# A nanobody against a Bradyrhizobium VapC toxin

The target is a VapC family toxin from a type II toxin-antitoxin system of Bradyrhizobium.

Target sequence: MSTFVDSSVWFAAACKRDRNNELAKSILLSIDRCTLTNHVLAQTWQMLNAQFGTGVADTFWERLREIDAVVEPVTATDLETARQMSEAYPHEELSLVDRTSFAVMQRCGITRAATFSSSFEIFRYGPRKKAFQIVRTGHSATFLAMKDAILRRKTLRLNYNGRDLTACPYILGHALQEERAFVLAVDGIGRPTRAERGKWMCLRLASVDDIKVLDQPWTEQPYPGRIQRCVDSVHLDAARLGTAKSTAVATRVSSKKTHRF

Starting nanobody, numbered sequentially along the chain: EVQLVESGGGVVQPGGSLRLSCAASGFISGLIGSLWYRQAAGIERELIASIYSDGDTEYVDSVKGRFTISRDNSENTMYLQMNSLRAEDTGLYYCASLLQSPENEKEFWVYWGQGTLVTVSS

The two are predicted to dock like this:
């Protein structure tokens, strides 16, 4: 899923003293595929150059290449679309870069935006006057650990509501704007000599503590994914990955220690 | 405490047919789906057929058109009719049942059978 990222997020992520630095970095880590326009690239580069010099500005550009961000060119048609937007918003201060961002988002069918700017919250697109979905928080460390476990097909050890649990995570995403995971629990069924019984559980990630990805492969399991109601907005579903994972999707994530502060 | 027992496995020649049965015993409430898996030597267990409580069925491509899953609700028994068997169909066949947890509609219990061996050889 593609998410448009504007200069406010890119700049905050590049500026360690920015009050939104940690939030911006967390948001960027939560995004599968970042899209920006060449206008946003230029604006961000110029902001960084003015405050920190060309070295920092060029580092930002190199980072875009490292994460394979999509730099979408603004076209003449986009510029004309952007010009017409002032007629619909005569009392709003929509910058040129914001208006070309909106035009590109509409052309590319991008409905999600990572931004700290109110312009993206005010703008309405399409005949139904829809609002962009604003990404306001990044994914938790627990979410990232579960994502890594699904991609690498590893089991988890964790504490859920005060109880220790070993589980195979299958579906990761959101319900009611909360992070949720649909998992197969294995340690709650260590009864009789028959094959281990699985219990499929719906976890609220906010109630998960002490998560650890184990160096243990998954156990083959029945998969009720089509009938589950735990996760409404699916971010990752193990059944749709096959046996190999993409490095670009799974990088780095989990178990990364934060340096001290 | 559902128990599942598979039967009907055996040795057949290529092109032959077998009918596997999965009989459930114990108290069954909230059944949502019945599944067949197979496991060839050295390979992960593969889901091959499903029948859900609404009657909808699903098959993996390698068995579609050759295998048919069905269920007899009056006897709590599920079947897998296997036709046009091939050597690559050799393996252990497991049935499984998905039951919805009475305590949480978003949770399910899975029960497995012990497996029945199917060997397709000339």
């Amino acid at each position: 899923m593609s998410t448009f990222v504007d200069s406010s997020v890119w700049f905050a992520a590049a500026c360690k003293r920015d009050r939104n630095n940690e939030l911006a970095k967390s948001i960027l880590l939560s995004i599968d595929r970042c899209t920006l326009t060449n206008h946003v690239l230029a604006q961000t580069w110029q902001m960084l150059n003015a405050q920190f010099g060309t070295g920092v500005a060029d580092t930002f550009w190199e980072r875009l290449r490292e994460i394979d961000a999509v730099v979408e060119p603004v076209t003449a048609t986009d510029l004309e679309t952007a010009r017409q937007m002032s007629e619909a918003y005569p009392h709003e201060e929509l910058s040129l870069v914001d208006r070309t961002s909106f035009a590109v988002m509409q052309r590319c069918g991008i409905t999600r935006a990572a931004t700290f700017s109110s312009s993206f919250e005010i703008f309405r697109y399409g005949p139904r006057k829809k609002a962009f979905q604003i990404v306001r928080t990044g994914h938790s460390a627990t979410f990232l650990a579960m994502k890594d476990a699904i991609l690498r097909r590893k089991t988890l050890r964790l504490n859920y509501n005060g109880r220790d649990l070993t589980a195979c995570p299958y579906i990761l995403g959101h319900a009611l704007q909360e992070e949720r995971a649909f998992v197969l629990a294995v340690d709650g069924i260590g009864r009789p000599t028959r094959a281990e019984r699985g219990k499929w559980m719906c976890l609220r990630l906010a109630s998960v503590d002490d998560i650890k990805v184990l160096d243990q492969p998954w156990t083959e399991q029945p998969y009720p994914g089509r009938i589950q109601r735990c996760v409404d907005s699916v971010h990752l579903d193990a059944a749709r990955l096959g046996t190999a994972k993409s490095t670009a999707v799974a990088t780095r994530v989990s178990s990364k220690k934060t340096h001290r502060f | 405490e559902v128990q599942l027992v598979e039967s009907g496995g055996g040795v057949v020649q290529p092109g032959g047919s077998l009918r596997l049965s999965c009989a459930a015993s114990g108290f069954i409430s909230g059944l949502i789906g019945s599944l067949w898996y197979r496991q060839a030597a050295g390979i992960e267990r593969e889901l091959i057929a499903s029948i859900y409580s609404d009657g909808d069925t699903e098959y993996v491509d390698s068995v579609k058109g050759r295998f048919t899953i069905s269920r007899d609700n009056s006897e709590n028994t599920m079947y897998l009719q296997m036709n046009s068997l091939r050597a690559e169909d050799t393996g252990l066949y497991y049935c499984a049942s998905l039951l919805q947890s009475p305590e949480n509609e978003k949770e399910f219990w899975v029960y497995w059978g012990q497996g029945t061996l199917v060997t397709v050889s000339s």

All structures and changes in binding described here are computed, not measured.

## The CDR3 and CDR2 contacts

Step 1 swaps E to D at position 58, E to I at 107 and W to E at 109 of the nanobody. With these, predicted binding comes out far weaker than for the running best, here the starting design. Binder E107 forms a salt bridge with target K199 and rests on M201, binder W109 lies against that same lysine, and binder E58 only grazes target R226. The variant cannot be placed reliably, so disruption around the lysine is only a plausible cause.

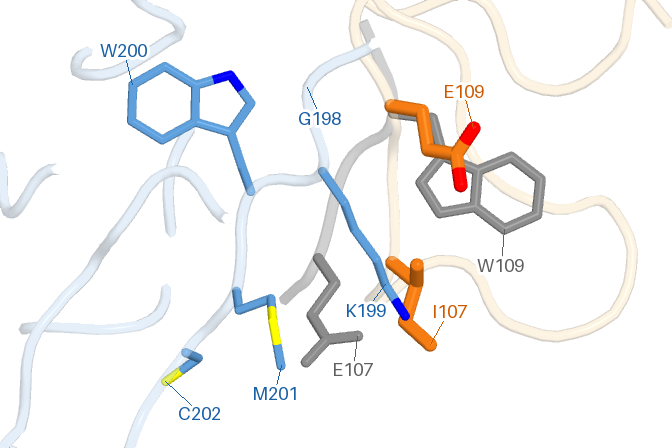
E to I at 107 and W to E at 109, overlaid on the earlier pose near target K199 and M201, with old side chains gray, new ones orange and target residues blue. Dashes in these pictures mark polar contacts in a single prediction; the text follows the consensus of the predictions, so the two can differ.

Step 2 swaps Y to P at position 52, L to I at 98 and E to K at 105. The predicted affinity trails far behind that of the running best. Binder Y52 lies against target R226 and binder L98 against target P224, while E105 has no lasting partner. No dependable pose emerges. Proline removes an aromatic face and may distort CDR2, but its effect is not isolated.

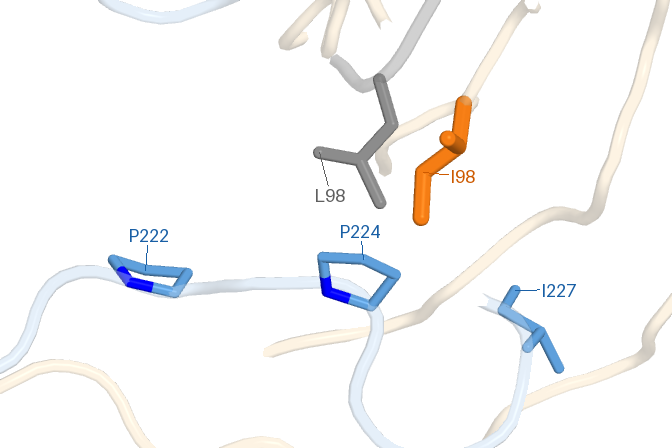
L to I at 98, near target P222, P224 and I227.

Step 3 swaps Y to R at position 52, W to L at 109 and Y to W at 111. The prediction flags this as probably far looser than the running best. The original aromatics lean on target R226, K199 and R197 respectively, and rings suit such long, positive side chains. The new contacts are uncertain, though binder R52 could repel target R226.

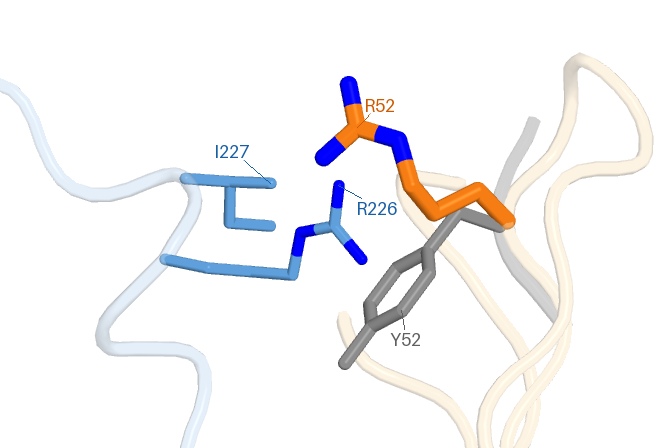
Y to R at 52, overlaid on the earlier pose near target R226 and I227.

## The strand around target W200

Step 4 swaps E to W at position 105 and V to W at 110. Put into the running best, the pair impairs modelled binding. Binder E105 makes no steady contact, but V110 hydrogen-bonds backbone to backbone with target G198 and nestles against target W200. Tryptophan may be too bulky for that pairing, although there is no trustworthy pose to check.

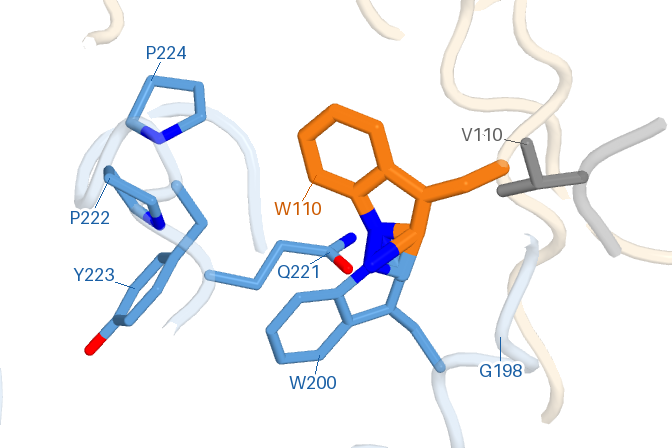
V to W at 110, near target G198, W200 and P222.

Step 5 swaps L to K at position 35 and F to Y at 108. In a word, the prediction is worse, and by a lot. Binder F108 sits among target F182, W200 and I227, its backbone bonded to that of W200, while binder L35 has no steady contact. The variant's placement is unresolved. Burying a hydroxyl among hydrophobic residues could be costly, as could the new charge.

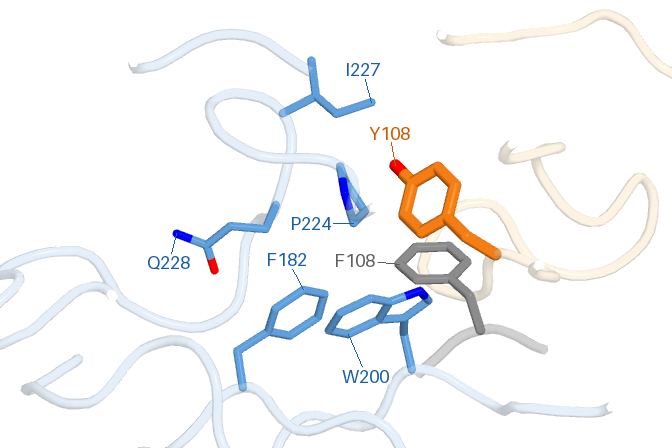
F to Y at 108, near target F182, W200 and I227.

Step 6 swaps F to P at position 108 and V to L at 110. This variant's computed binding badly underperforms the running best. Both original residues pair with the target's backbone, and proline has no amide hydrogen to donate. I suspect the strand pairing suffers, but no reliable structure confirms it.

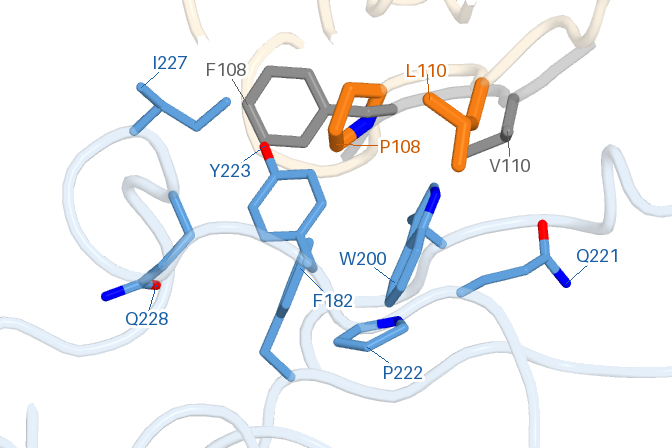
F to P at 108 and V to L at 110, near target F182, W200 and I227.

Step 7 swaps E to R at position 58 and F to Y at 108. With these, predicted binding comes out much weaker than for the running best. The arginine would put a positive charge near target R226, and the tyrosine again alters the ring beside target W200. Neither Y108 variant finds a convincing pose, which casts suspicion on the hydroxyl, although it is never tested alone.

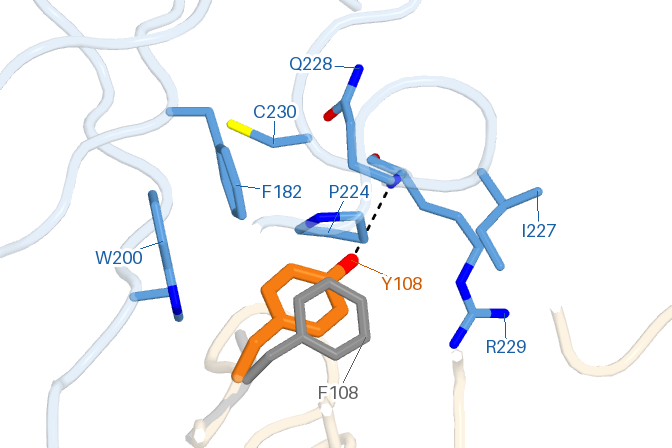
F to Y at 108, with target F182, W200, P224 and I227.

Step 8 swaps L to V at position 98 and V to A at 110. The expected affinity falls far short of that of the running best. Both swaps trim hydrophobic side chains, one resting on target P224 and the other on target G198 and W200. The new arrangement is uncertain, but they may leave gaps. The starting design remains the running best.

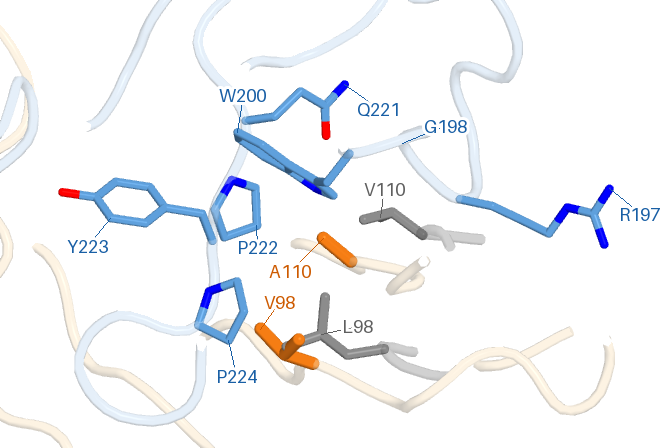
L to V at 98 and V to A at 110, near target G198, W200 and P224.

## Around target K199 and R226

Step 9 swaps D to S at position 56 and S to D at 101. The prediction marks this as probably tighter than the running best. Binder position 56 gives up its salt bridge to target R226, while 101, previously without a partner, gains one to target K199. Binder F108 also picks up target P224, and binder E58 now bridges to target R226, perhaps covering the loss. Both swaps carry forward.

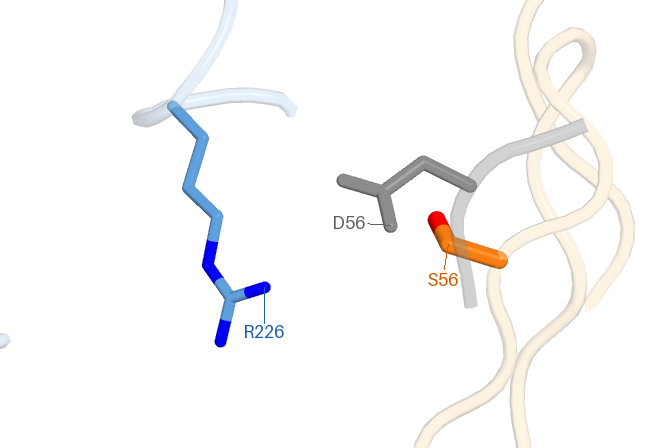
D to S at 56, beside target R226.

Step 10 swaps E to F at position 58 and D to G at 101. Introduced into the running best, they sharply impair predicted binding. The original acids pair with target R226 and K199 respectively, and neither replacement can form a salt bridge. That loss is the likely explanation, though the variant has no settled pose.

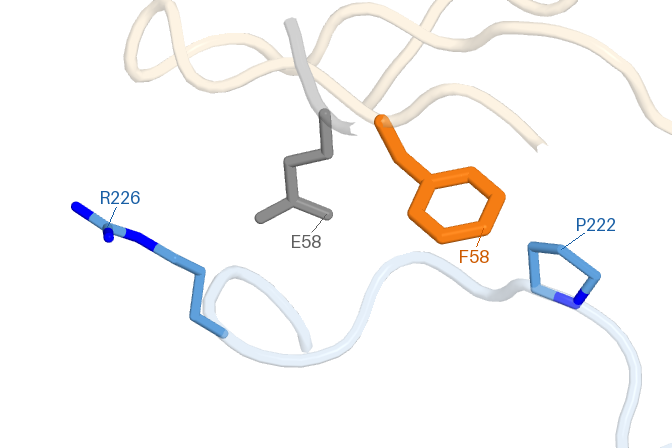
E to F at 58, near target P222 and R226.

Step 11 swaps L to V at position 35 and D to L at 101. If I had to sum up the prediction, it would be much worse. In the running best, L35 touches target P222 and D101 pairs with target K199. The new complex is poorly defined, but valine may fall short of the proline, and leucine offers the lysine no charge.

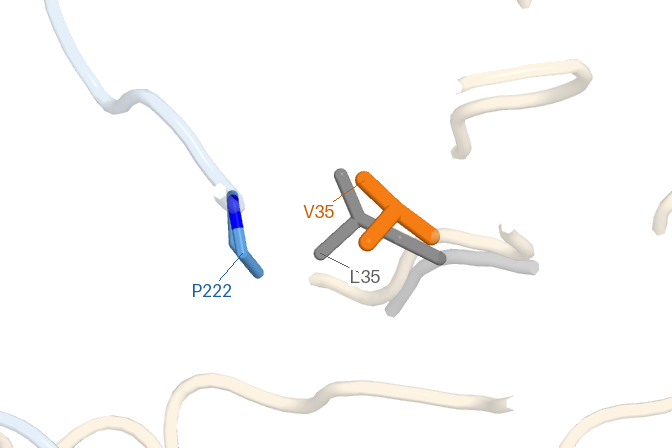
L to V at 35, overlaid on the earlier pose beside target P222.

## CDR1 and the flanks of the CDR3 strand

Step 12 swaps I to F at position 32, E to Y at 58 and Y to E at 111. The variant's modelled binding roughly parallels the running best. Binder F32 keeps target I227 and adds P224, and binder E111 stays against target R197 while adding a salt bridge. However, binder Y58 lets go of target R226, and binder F108 loses target I227. Gains and losses seem to cancel, and the swaps are not kept.

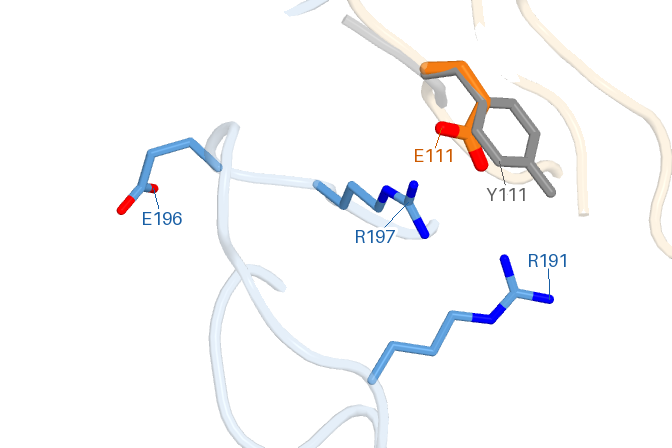
Y to E at 111, near target R191, E196 and R197.

Step 13 swaps I to V at position 32, E to F at 107 and Y to T at 111. With these, predicted binding comes out stronger than for the running best. Binder E107's salt bridge to target K199 and hydrogen bond to the C202 backbone give way to a ring lying across target K199, M201 and C202. Binder V32 leaves target I227, and T111 only brushes target E196 and R197.

The pose also shifts. Binder L35 reaches target P224, Y37 hydrogen-bonds to the backbone of target P222, and R45 to target Q221. Meanwhile binder F108 loses target F182 and P224, and K106 loses target R229. Hydrophobic packing and the reseated framework may both help, but no single swap can take the credit. All three carry forward.

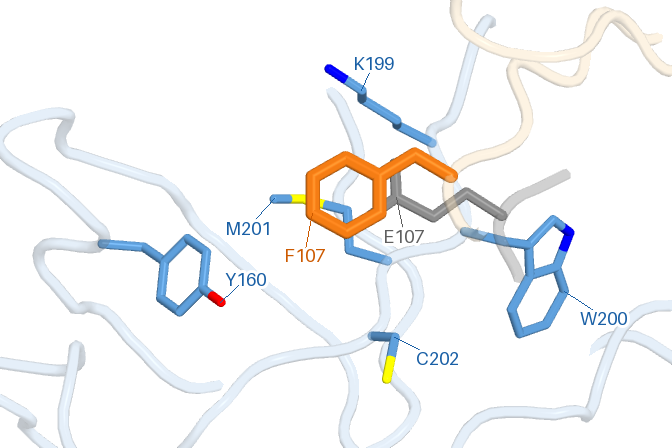
E to F at 107, near target K199, M201 and C202.

## The target's proline-rich loop and neighbouring strand

Step 14 swaps Y to W at position 52 and L to M at 98. The computed affinity lags far behind that of the running best. Binder Y52 now lies against target P224 and R226, and binder L98 against target I227. Both swaps are fairly conservative, and without a credible pose the contacts do not explain so large a drop.

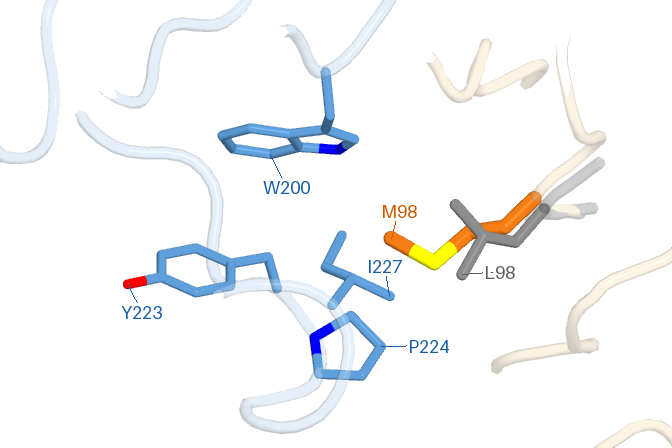
L to M at 98, overlaid on the earlier pose near target W200, P224 and I227.

Step 15 swaps D to S at position 101, W to Y at 109 and V to L at 110. The prediction flags this as probably much looser than the running best. Binder S101 loses the bridge to target K199, and Y109 keeps that lysine but drops target R197. Binder L110 loses the backbone bond to target G198 and the packing against W200, merely skimming target R197 and P222. The pose moves, breaking the contacts of binder R45, L47 and E58 with target Q221, Y223 and R226 respectively. A disturbed CDR3 may be unseating the rest.

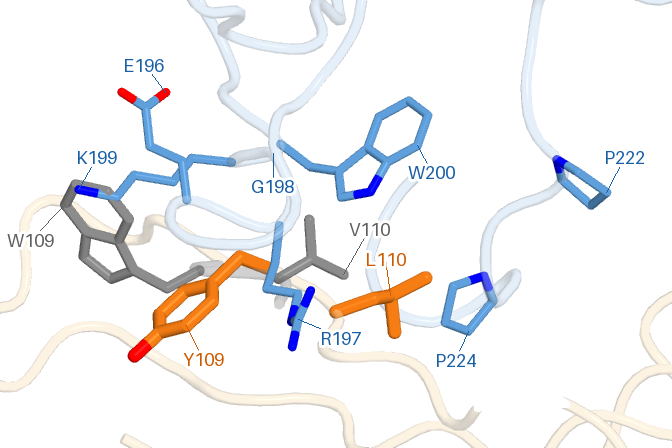
V to L at 110 and W to Y at 109, near target R197, G198, K199 and W200.

## The whole interface

The best design overall is the step 13 variant, with V32, S56, D101, F107 and T111. It is predicted to bind far better than the start.

Its sequence: EVQLVESGGGVVQPGGSLRLSCAASGFISGLVGSLWYRQAAGIERELIASIYSDGSTEYVDSVKGRFTISRDNSENTMYLQMNSLRAEDTGLYYCASLLQDPENEKFFWVTWGQGTLVTVSS

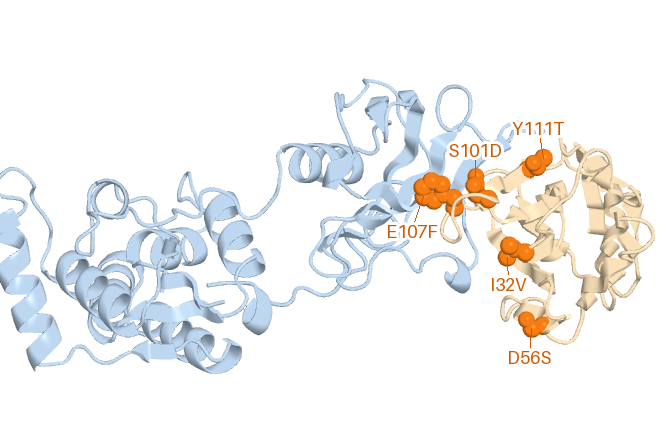
The whole final complex, with the target pale blue, the binder pale orange and side chains that differ from the start as orange spheres.

The predictions favor a CDR3 that pairs backbone to backbone with target G198 and W200, through binder V110 and F108. Every variant altering either residue fares worse, though always alongside other swaps. Around them, the favored binder has an acid at 101 for target K199, phenylalanine at 107 over target M201 and C202, and tryptophan at 109 against target R197 and K199.

On the other side, the predictions favor binder Y52 and acids at 54 and 58 around target R226, which binder S56 also hydrogen-bonds in the final pose. Binder L35, Y37 and L47 cover the target's P222 to P224 loop, and binder L98 meets target I227. Binder positions 32 and 111 tolerate varied side chains.

The predictions argue against proline or tyrosine at binder position 108, resizing 110, replacing Y52 or L98, and giving up the acid at 101.